The starting design was an antibody Fv against a CHAT domain-containing protein from Cyanophyceae, with its heavy chain lying across helices and its light chain on neighboring loops.

Target: MSIPRIKSSPNILGGAYGNGNAKTGQIPLPATIKEVSAISNTFLNTVNLIESAFSFSATEVQTPKHNILHLATHAEFNGNPNTSFIYFGNGDTVSLSNIKDWKMSNIDLIVLSACQTGSGKLGNGIEILGFGYQVQLAGAKASIASLWKVNDEGTQALMKSFYENVKIGDRPTSEALRQAQIDTIHSQQFSHPFYWSAFILIGSGL

Starting Fv: VH: EVQLQESGPSLVKPSQTLSLTCSVTGDSVTDLFWSWIRKFPGNKLEYMGYISFSGRTQYHPSLKSRISITRDTSKNQYYLQLNSVTTEDTATYYCASGNGAVWGAGTTVTVSS VL: DIVLTQSPATLSVTPGDSVSLSCRASQSIDKSLHWYQQKSHESPRLLIKYASQLMSGIPSRFSGSGSGTDFTLSINSVETEDFGMYFCQQSKTNIYTFGGGTKLEIK

Here is the predicted structure of the unmutated complex.
């Protein structure tokens, strides 16, 4: 089985919802905006949808035009796929159970860089494997998502290192993530396993 | 607001090394990718290379043997060094953000004996 | 190497005219094509990225279109501040390349 490779100049769709909604317990995630900005600085072939412009309909329309989907946003995973949601900046949601209906046949990688808010509880590995399964059914080749809640700054640091390793390392997605985790281990601020071990890669042949 | 400013010599002799500095304000040199681009007489633009978040570099293949891009995080600067210059290296040199949204004013360097 | 060919090399127009500038790639670059403006004694300014995405602060009279190998920058009703050089740039490869430029000048 071949190891999937990101194209040398991928087309990346970035979505950022950082403002949150205090009424629902969503605290601000200002690093989400910085995260997608760093991606667009790294890869010029990037379209970013920010805050209210980051709607599900806009994301869905753009999906066939891109190889990588990067969602830096709020999520709530609670063990029930019908009430576990990925949030969009305009108030749209996509439930874990409905991700399979999102046409992703052109997507090599979807990254869910989400901080769960509200409950403080993290999804267990079953919800994240369910996310990976649903995006595979939707047509995506691979996904990266968190196993538990990580703070906003730690998520940004890992993701910046990941995309740097994609751009410069010319290496498979799994190796780029592994190197980003190694880089995070060697940092003073985020060396604890809580930060770098939260993210897993899910996908056939990865 | 990110701002970039080039500095360095305006005249360099053939076979010498061209050294330029880009001073970055409004963002950290470690937060973005940063590039060097030059414009030759006759309006031809060439993307010379970049330096990444972690200090890793990529260079135009025709320049690989002679170019170095480095940085100094304490001064918030990054640098171009181009070895063994010839008159064909006469150009206006620009520093720029990796996405091309922000450019320095440019500095004209003439290579002549 | 991806070569970008811009045409025409020079375009002489009167303010108020509408114009189109062409950029042709030697191989498909999907939508990985960007447009810059450079006026005399200024640095380049990114106008349009990703073939058609207008940058913040750029007047709406500018638009871009195309995919694959053929790309167009359009200026509806040229204004006097629009005269200068226009460059296309591809980002399909890791090290970018630029077109030779089109000079937009007053007739």
């Amino acid at each position: 089985m071949s190891i999937p490779r990101i194209k040398s100049s991928p087309n990346i769709l970035g979505g950022a919802y950082g403002n949150g909604n205090a009424k629902t317990g969503q605290i601000p995630l200002p690093a989400t905006i910085k995260e997608v900005s760093a991606i667009s600085n790294t890869f010029l072939n990037t379209v970013n949808l920010i805050e209210s412009a980051f709607s599900f309909s806009a994301t869905e329309v753009q999906t066939p035009k891109h190889n990588i989907l990067h969602l830096a946003t709020h999520a709530e995973f609670n063990g029930n796929p019908n009430t576990s949601f990925i949030y969009f900046g305009n108030g749209d949601t996509v439930s874990l159970s409905n991700i399979k209906d999102w046409k992703m046949s052109n997507i090599d990688l979807i990254v869910l860089s989400a901080c769960q808010t509200g409950s403080g509880k993290l999804g267990n590995g079953i919800e994240i494997l369910g996310f990976g399964y649903q995006v595979q059914l939707a047509g995506a080749k691979a996904s990266i998502a968190s196993l538990w809640k990580v703070n906003d700054e730690g998520t940004q640091a890992l993701m910046k290192s990941f995309y740097e390793n994609v751009k410069i390392g010319d290496r498979p997605t799994s190796e780029a993530l592994r190197q980003a985790q190694i880089d995070t281990i060697h940092s003073q601020q985020f060396s604890h396993p809580f930060y770098w071990s939260a993210f897993i890669l899910i996908g056939s042949g990865l | 607001e990110v701002q970039l400013q080039e500095s360095g010599p305006s005249l360099v002799k053939p076979s010498q090394t061209l050294s330029l500095t880009c001073s970055v304000t409004g963002d950290s040199v470690t937060d973005l990718f940063w590039s060097w681009i030059r414009k030759f007489p006759g309006n031809k633009l060439e993307y010379m290379g970049y330096i990444s978040f972690s200090g890793r570099t990529q260079y135009h293949p025709s320049l690989k043997s002679r170019i170095s891009i480095t940085r100094d995080t304490s001064k918030n600067q990054y640098y171009l060094q181009l070895n063994s210059v010839t008159t064909e290296d006469t150009a206006t040199y620009y520093c720029a953000s990796g996405n091309g949204a922000v450019w320095g004013a440019g500095t004209t360097v003439t290579v002549s004996s | 190497d991806i070569v970008l060919t811009q045409s025409p090399a020079t375009l002489s127009v009167t303010p108020g005219d509408s114009v189109s500038l062409s950029c042709r790639a030697s191989q498909s670059i999907d939508k990985s094509l960007h447009w810059y403006q450079q006026k005399s004694h200024e640095s380049p300014r990114l106008l349009i990225k990703y073939a058609s995405q207008l940058m913040s602060g750029i007047p709406s009279r500018f638009s871009g279109s195309g995919s694959g190998t053929d790309f167009t920058l359009s200026i509806n009703s040229v204004e006097t501040e629009d005269f200068g050089m226009y460059f296309c740039q591809q980002s399909k490869t890791n090290i970018y390349t630029f077109g030779g430029g089109t000079k937009l000048e007053i007739k």

Structures and binding changes alike were predicted by computer, with nothing measured in the lab. Binder residues carry H: or L: and are numbered sequentially along each chain; unprefixed residues are the target's.

H:F33 lay against T42, E164, K167 and I168, and its backbone hydrogen-bonded to N41. H:S52 and H:S54 hydrogen-bonded to E164, H:D31 formed a salt bridge with K160, and several light-chain side chains surrounded L44.

Mutant 1 combined H:F33->W, H:R56->K, L:L54->S and L:S91->D, and ranked better than the start. The larger CDR-H1 ring kept the old contacts, adding packing on N41 and a hydrogen bond to T42. H:K56 traded arginine's hydrogen bond to N165 for a salt bridge with E164 and no longer had R171 as a close, like-charged neighbor. L:D91 lost serine's bonds to S9 and N45, while L:54 stayed off the interface. The heavy-chain gains probably outweighed the losses, and all four edits entered the baseline.

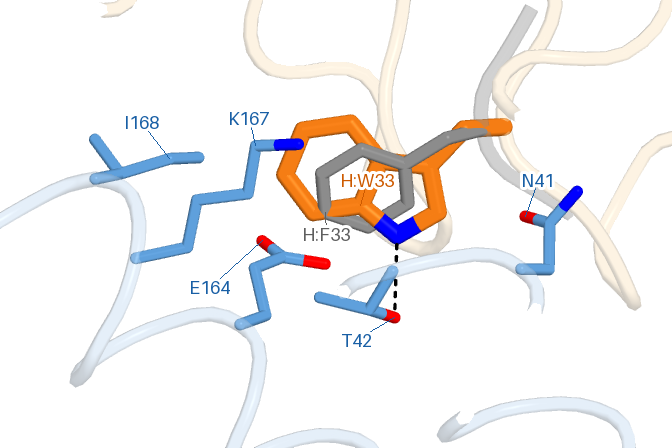
H:F33->W beside N41, T42, E164, K167 and I168, with the old side chain gray, the new one orange and target residues blue. In every panel, a dashed line is a polar contact in that particular model; the text counts only contacts that most of the models share.

Mutant 2, H:S54->R with L:D91->W, came out behind in the prediction. Arginine reached D183 for a salt bridge but gave up the serine hydroxyl's bond to E164, and the H:K56 bridge disappeared. L:W91 packed on L44, while L:L46 and L:K49 lost their contact with it. The new interactions seemed a poor trade.

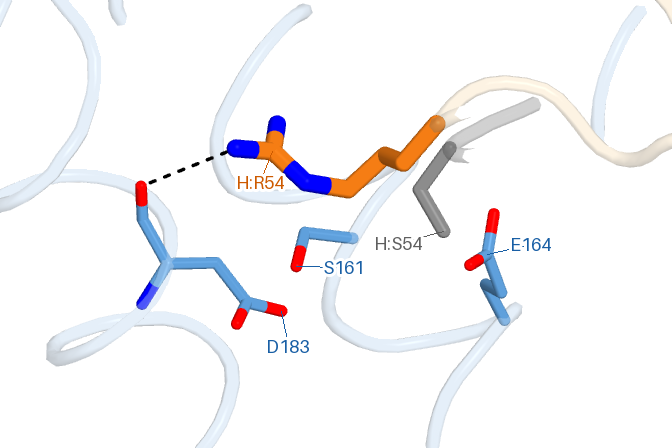
H:S54->R with S161, E164 and D183.

Mutant 3 paired H:L32->G with H:S54->L, and predicted binding was reduced. Glycine left nothing to pack on N41, and leucine, now against S161 and D183, made neither of serine's bonds to E164. The pose shifted, and H:W33 lost its hydrogen bonds to N41 and T42. Both edits were dropped.

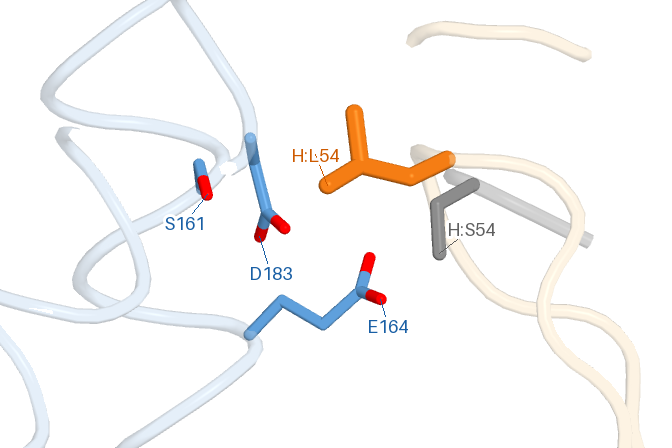
H:S54->L with S161, E164 and D183.

Mutant 4 carried H:L32->K, H:A101->L and L:S32->Q, and was predicted to strengthen binding. Lysine's long chain preserved packing on N41 while adding a hydrogen bond to S37. Glutamine kept the bond to S9 and also packed against it, whereas H:L101 only grazed L44. H:N99 gained a bond to the S40 backbone. No edit could be credited alone, and the three were carried forward together.

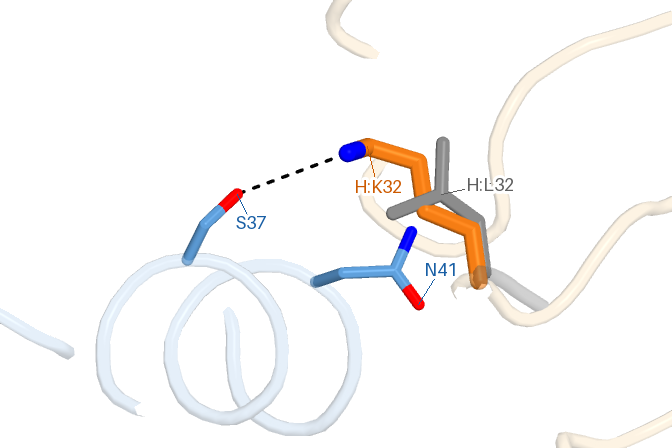
H:L32->K with S37 and N41.

Mutant 5, with H:D31->W, H:W33->K and L:Y50->M, ranked far worse than the baseline. No reliable pose emerged, so only the old contacts offered clues. The edits removed the charge paired with K160, the ring resting on N45 and the central tryptophan, whose positive replacement may have sat badly near K167.

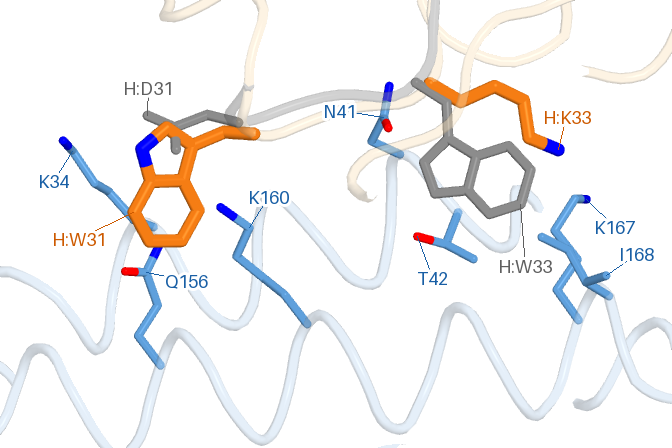
H:D31->W and H:W33->K laid onto the earlier pose, with K34, N41, T42, Q156, K160, K167 and I168.

Mutant 6 introduced H:T30->E, L:Q32->Y and L:K92->R, leaving predicted binding essentially unchanged. H:30 lost its backbone bond to K160, and the glutamate formed no salt bridge in return. Tyrosine still packed on S9 and bonded to its backbone, while arginine merely brushed K7 and S9. These peripheral sites appeared tolerant, but the baseline stood.

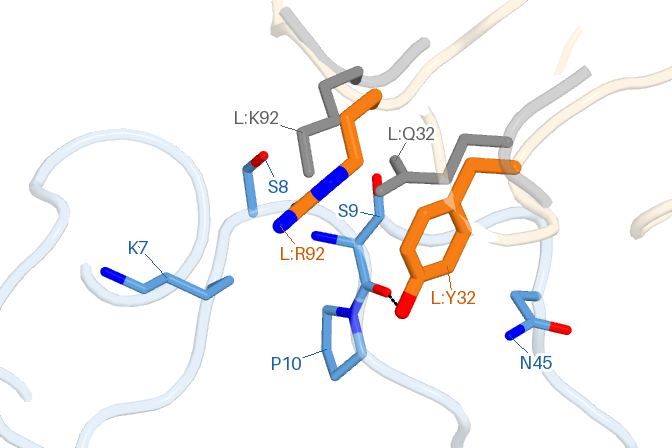
L:Q32->Y and L:K92->R with K7, S8, S9, P10 and N45.

Mutant 7 made the CDR-H3 edits H:S97->A and H:L101->I, and came out far behind in the prediction. Alanine skimmed N41 as serine had, and isoleucine actually packed better on L44. However, H:N99 lost its hold on S40 and N41, and H:F53 its backbone bond to E164. Removing a hydroxyl or adding a β-branch may have altered the loop's shape.

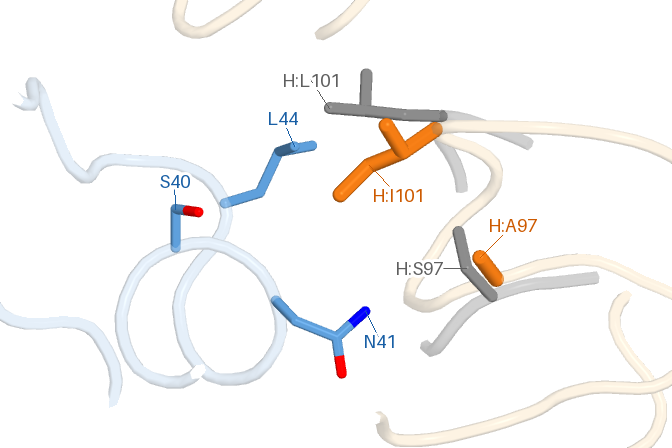
H:L101->I and H:S97->A with S40, N41 and L44.

Mutant 8, H:Y50->N with L:K92->R, ranked level with the baseline. The tyrosine's faint contact with I168 vanished, and arginine stayed marginal beside S8 and S9. L:N94 gained packing on K167, while H:F53 and H:K56 lost polar links to E164, suggesting that neither link was essential. The edits were not kept.

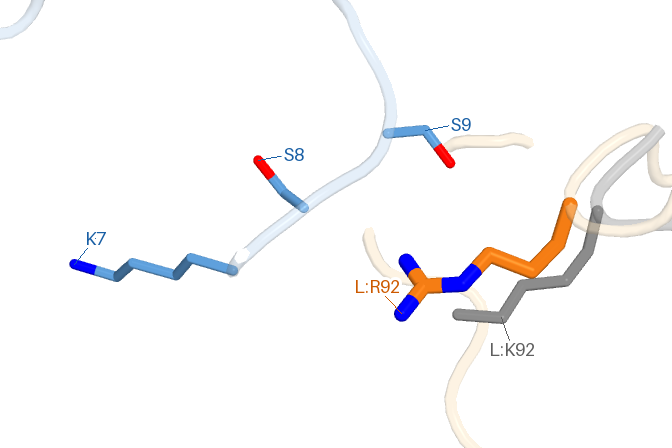
L:K92->R with K7, S8 and S9.

Mutant 9 combined H:K32->L, H:W33->F, L:T93->S and L:N94->S, and was predicted to weaken binding sharply. Its placement on the target was uncertain. The heavy-chain reversions removed the groups bonding to S37 and T42, and L:N94 had bonded to the K167 backbone; L:T93 had made no lasting contact. Since the start had docked with both H:L32 and H:F33, the surrounding sequence probably mattered.

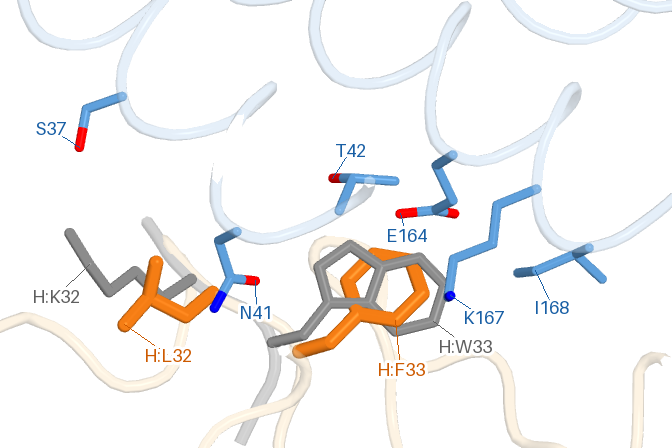
H:W33->F and H:K32->L with S37, N41, T42, E164, K167 and I168.

Mutant 10 joined H:K32->L to H:G98->F, and predicted binding was improved. Leucine gave up the S37 bond but still packed on N41. Where glycine had hardly reached the target, the CDR-H3 phenylalanine covered N41, T42 and K167, whose long aliphatic stem suits a ring. H:W33 ceded its packing on N41, and L:Y50 gained L44. Filling this space was the likely benefit, and the pair became part of the baseline.

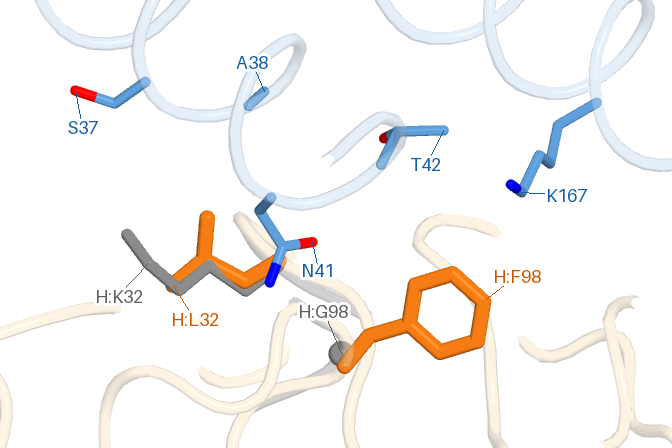
H:K32->L and H:G98->F with S37, A38, N41, T42 and K167.

Mutant 11, H:W33->S with H:S52->M, ranked about the same. Serine retained the backbone bond to N41 but none of the ring's packing. Methionine could not replace the hydroxyl bond to E164, yet it packed on E164 and I168, and H:Y50 also settled on I168. With H:F98 present, these neighbors apparently compensated for the tryptophan. The baseline was retained.

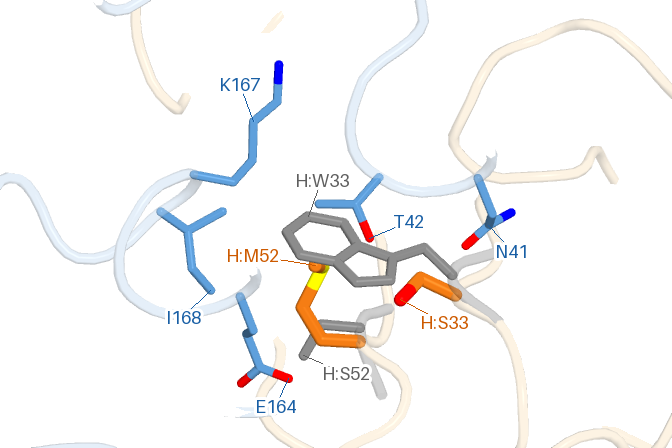
H:W33->S and H:S52->M with N41, T42, E164, K167 and I168.

Mutant 12 carried H:W33->Y, H:F98->G and L:M55->V, and ranked much worse. It could not be docked with confidence. L:M55 had been away from the interface, so the likelier cause was shrinking both rings over T42 and K167 at once, as tyrosine offers less surface than tryptophan.

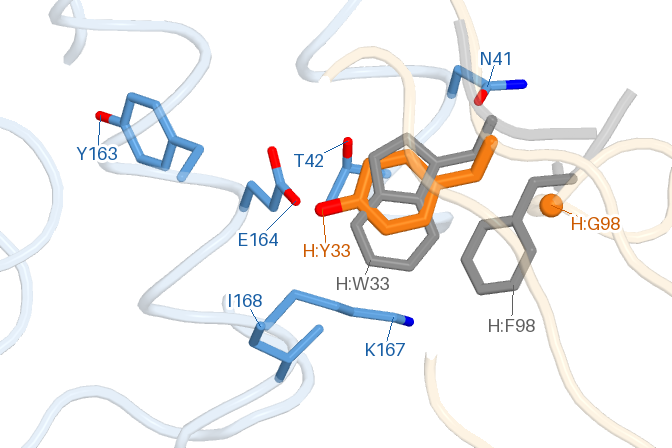
H:W33->Y and H:F98->G with N41, T42, Y163, E164, K167 and I168.

Mutant 13, with H:S97->N, H:N99->F and L:Q53->H, fell well behind in the prediction. H:F99 spread over N41, T42, F43 and L44 but lost asparagine's bond to the S40 backbone. H:W33 lost its backbone bond to N41 and H:F98 its packing there, while H:97 and L:53 lost their light contacts. The extra ring may have displaced better interactions.

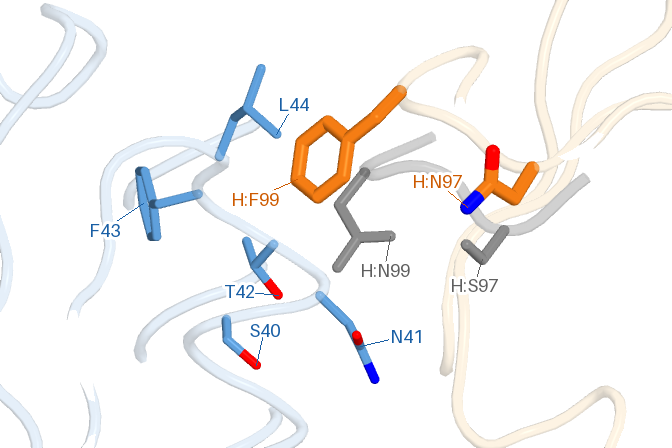
H:N99->F and H:S97->N with S40, N41, T42, F43 and L44.

Mutant 14 brought in H:S97->D, H:N99->D and H:L101->E, and predicted binding was greatly reduced. No dependable pose was found. Aspartate cannot ordinarily donate the hydrogen bond that H:N99 made to the S40 backbone, and clustered acids would probably be costly to bury against the uncharged S40, N41 and L44.

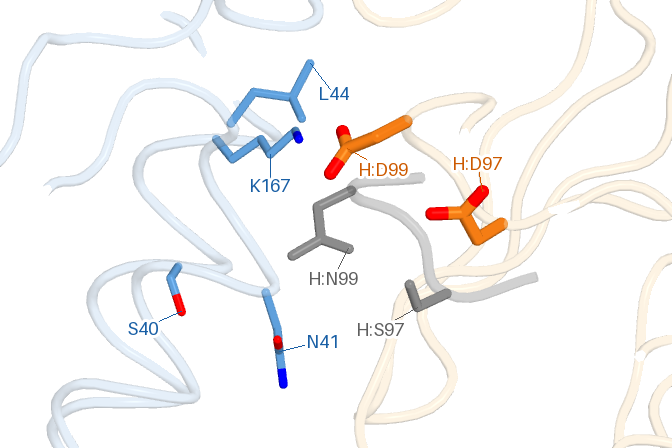
H:N99->D and H:S97->D with S40, N41, L44 and K167.

Mutant 15 paired H:S54->K with H:S97->Y, and ranked far below the baseline. Its binding mode was unresolved. Lysine removed the hydroxyl that had bonded to E164, and tyrosine put a bulky ring where serine had just reached N41. Either edit could have been responsible.

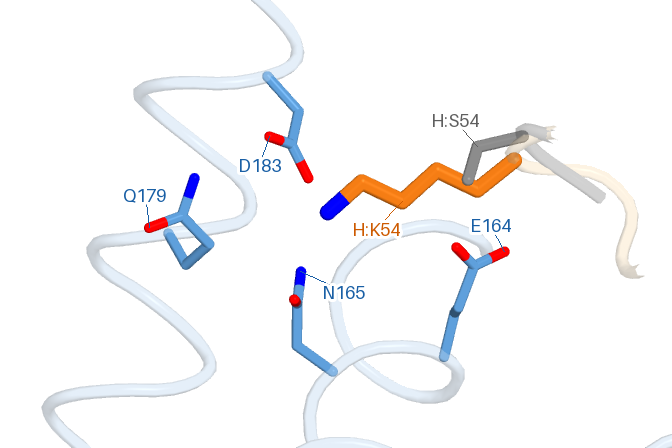
H:S54->K laid onto the earlier pose, with E164, N165, Q179 and D183.

Mutant 10 was the best design overall, ranking far better than the start, with a confidently predicted interface. Relative to the start it carried H:F33->W, H:R56->K, H:G98->F, H:A101->L, L:S32->Q, L:L54->S and L:S91->D.

Final Fv: VH: EVQLQESGPSLVKPSQTLSLTCSVTGDSVTDLWWSWIRKFPGNKLEYMGYISFSGKTQYHPSLKSRISITRDTSKNQYYLQLNSVTTEDTATYYCASFNGLVWGAGTTVTVSS VL: DIVLTQSPATLSVTPGDSVSLSCRASQSIDKQLHWYQQKSHESPRLLIKYASQSMSGIPSRFSGSGSGTDFTLSINSVETEDFGMYFCQQDKTNIYTFGGGTKLEIK

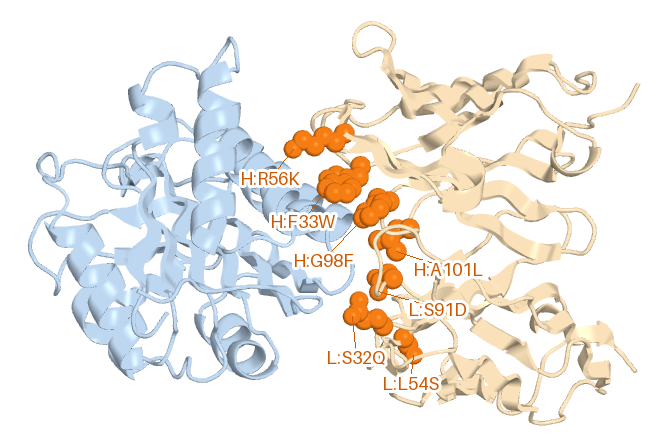
The whole final complex, with the target pale blue, the binder pale orange and side chains that differ from the start as orange spheres.

The predictions favored broad side-chain coverage of the helical patch formed by N41, T42, E164, K167 and I168. H:W33 and H:F98 supplied it best, although a small H:33 was tolerated alongside H:M52 and H:F98. Around that patch, they favored a small hydroxyl at H:54 for E164, an amide at H:99 for the S40 backbone, an acid at H:31 for K34 and K160, and leucine or lysine at H:32 against N41. In the light chain, L:H34, L:L46, L:K49 and L:Y50 enclosed L44, and L:N94 bonded to K167.

They disfavored long side chains at H:54, an acidic CDR-H3, a further ring at H:99 and shrinking both central rings together. Every mutant that replaced H:S97 ranked far worse, despite that residue's minimal contact. Because edits always came in groups, these preferences remained inferences.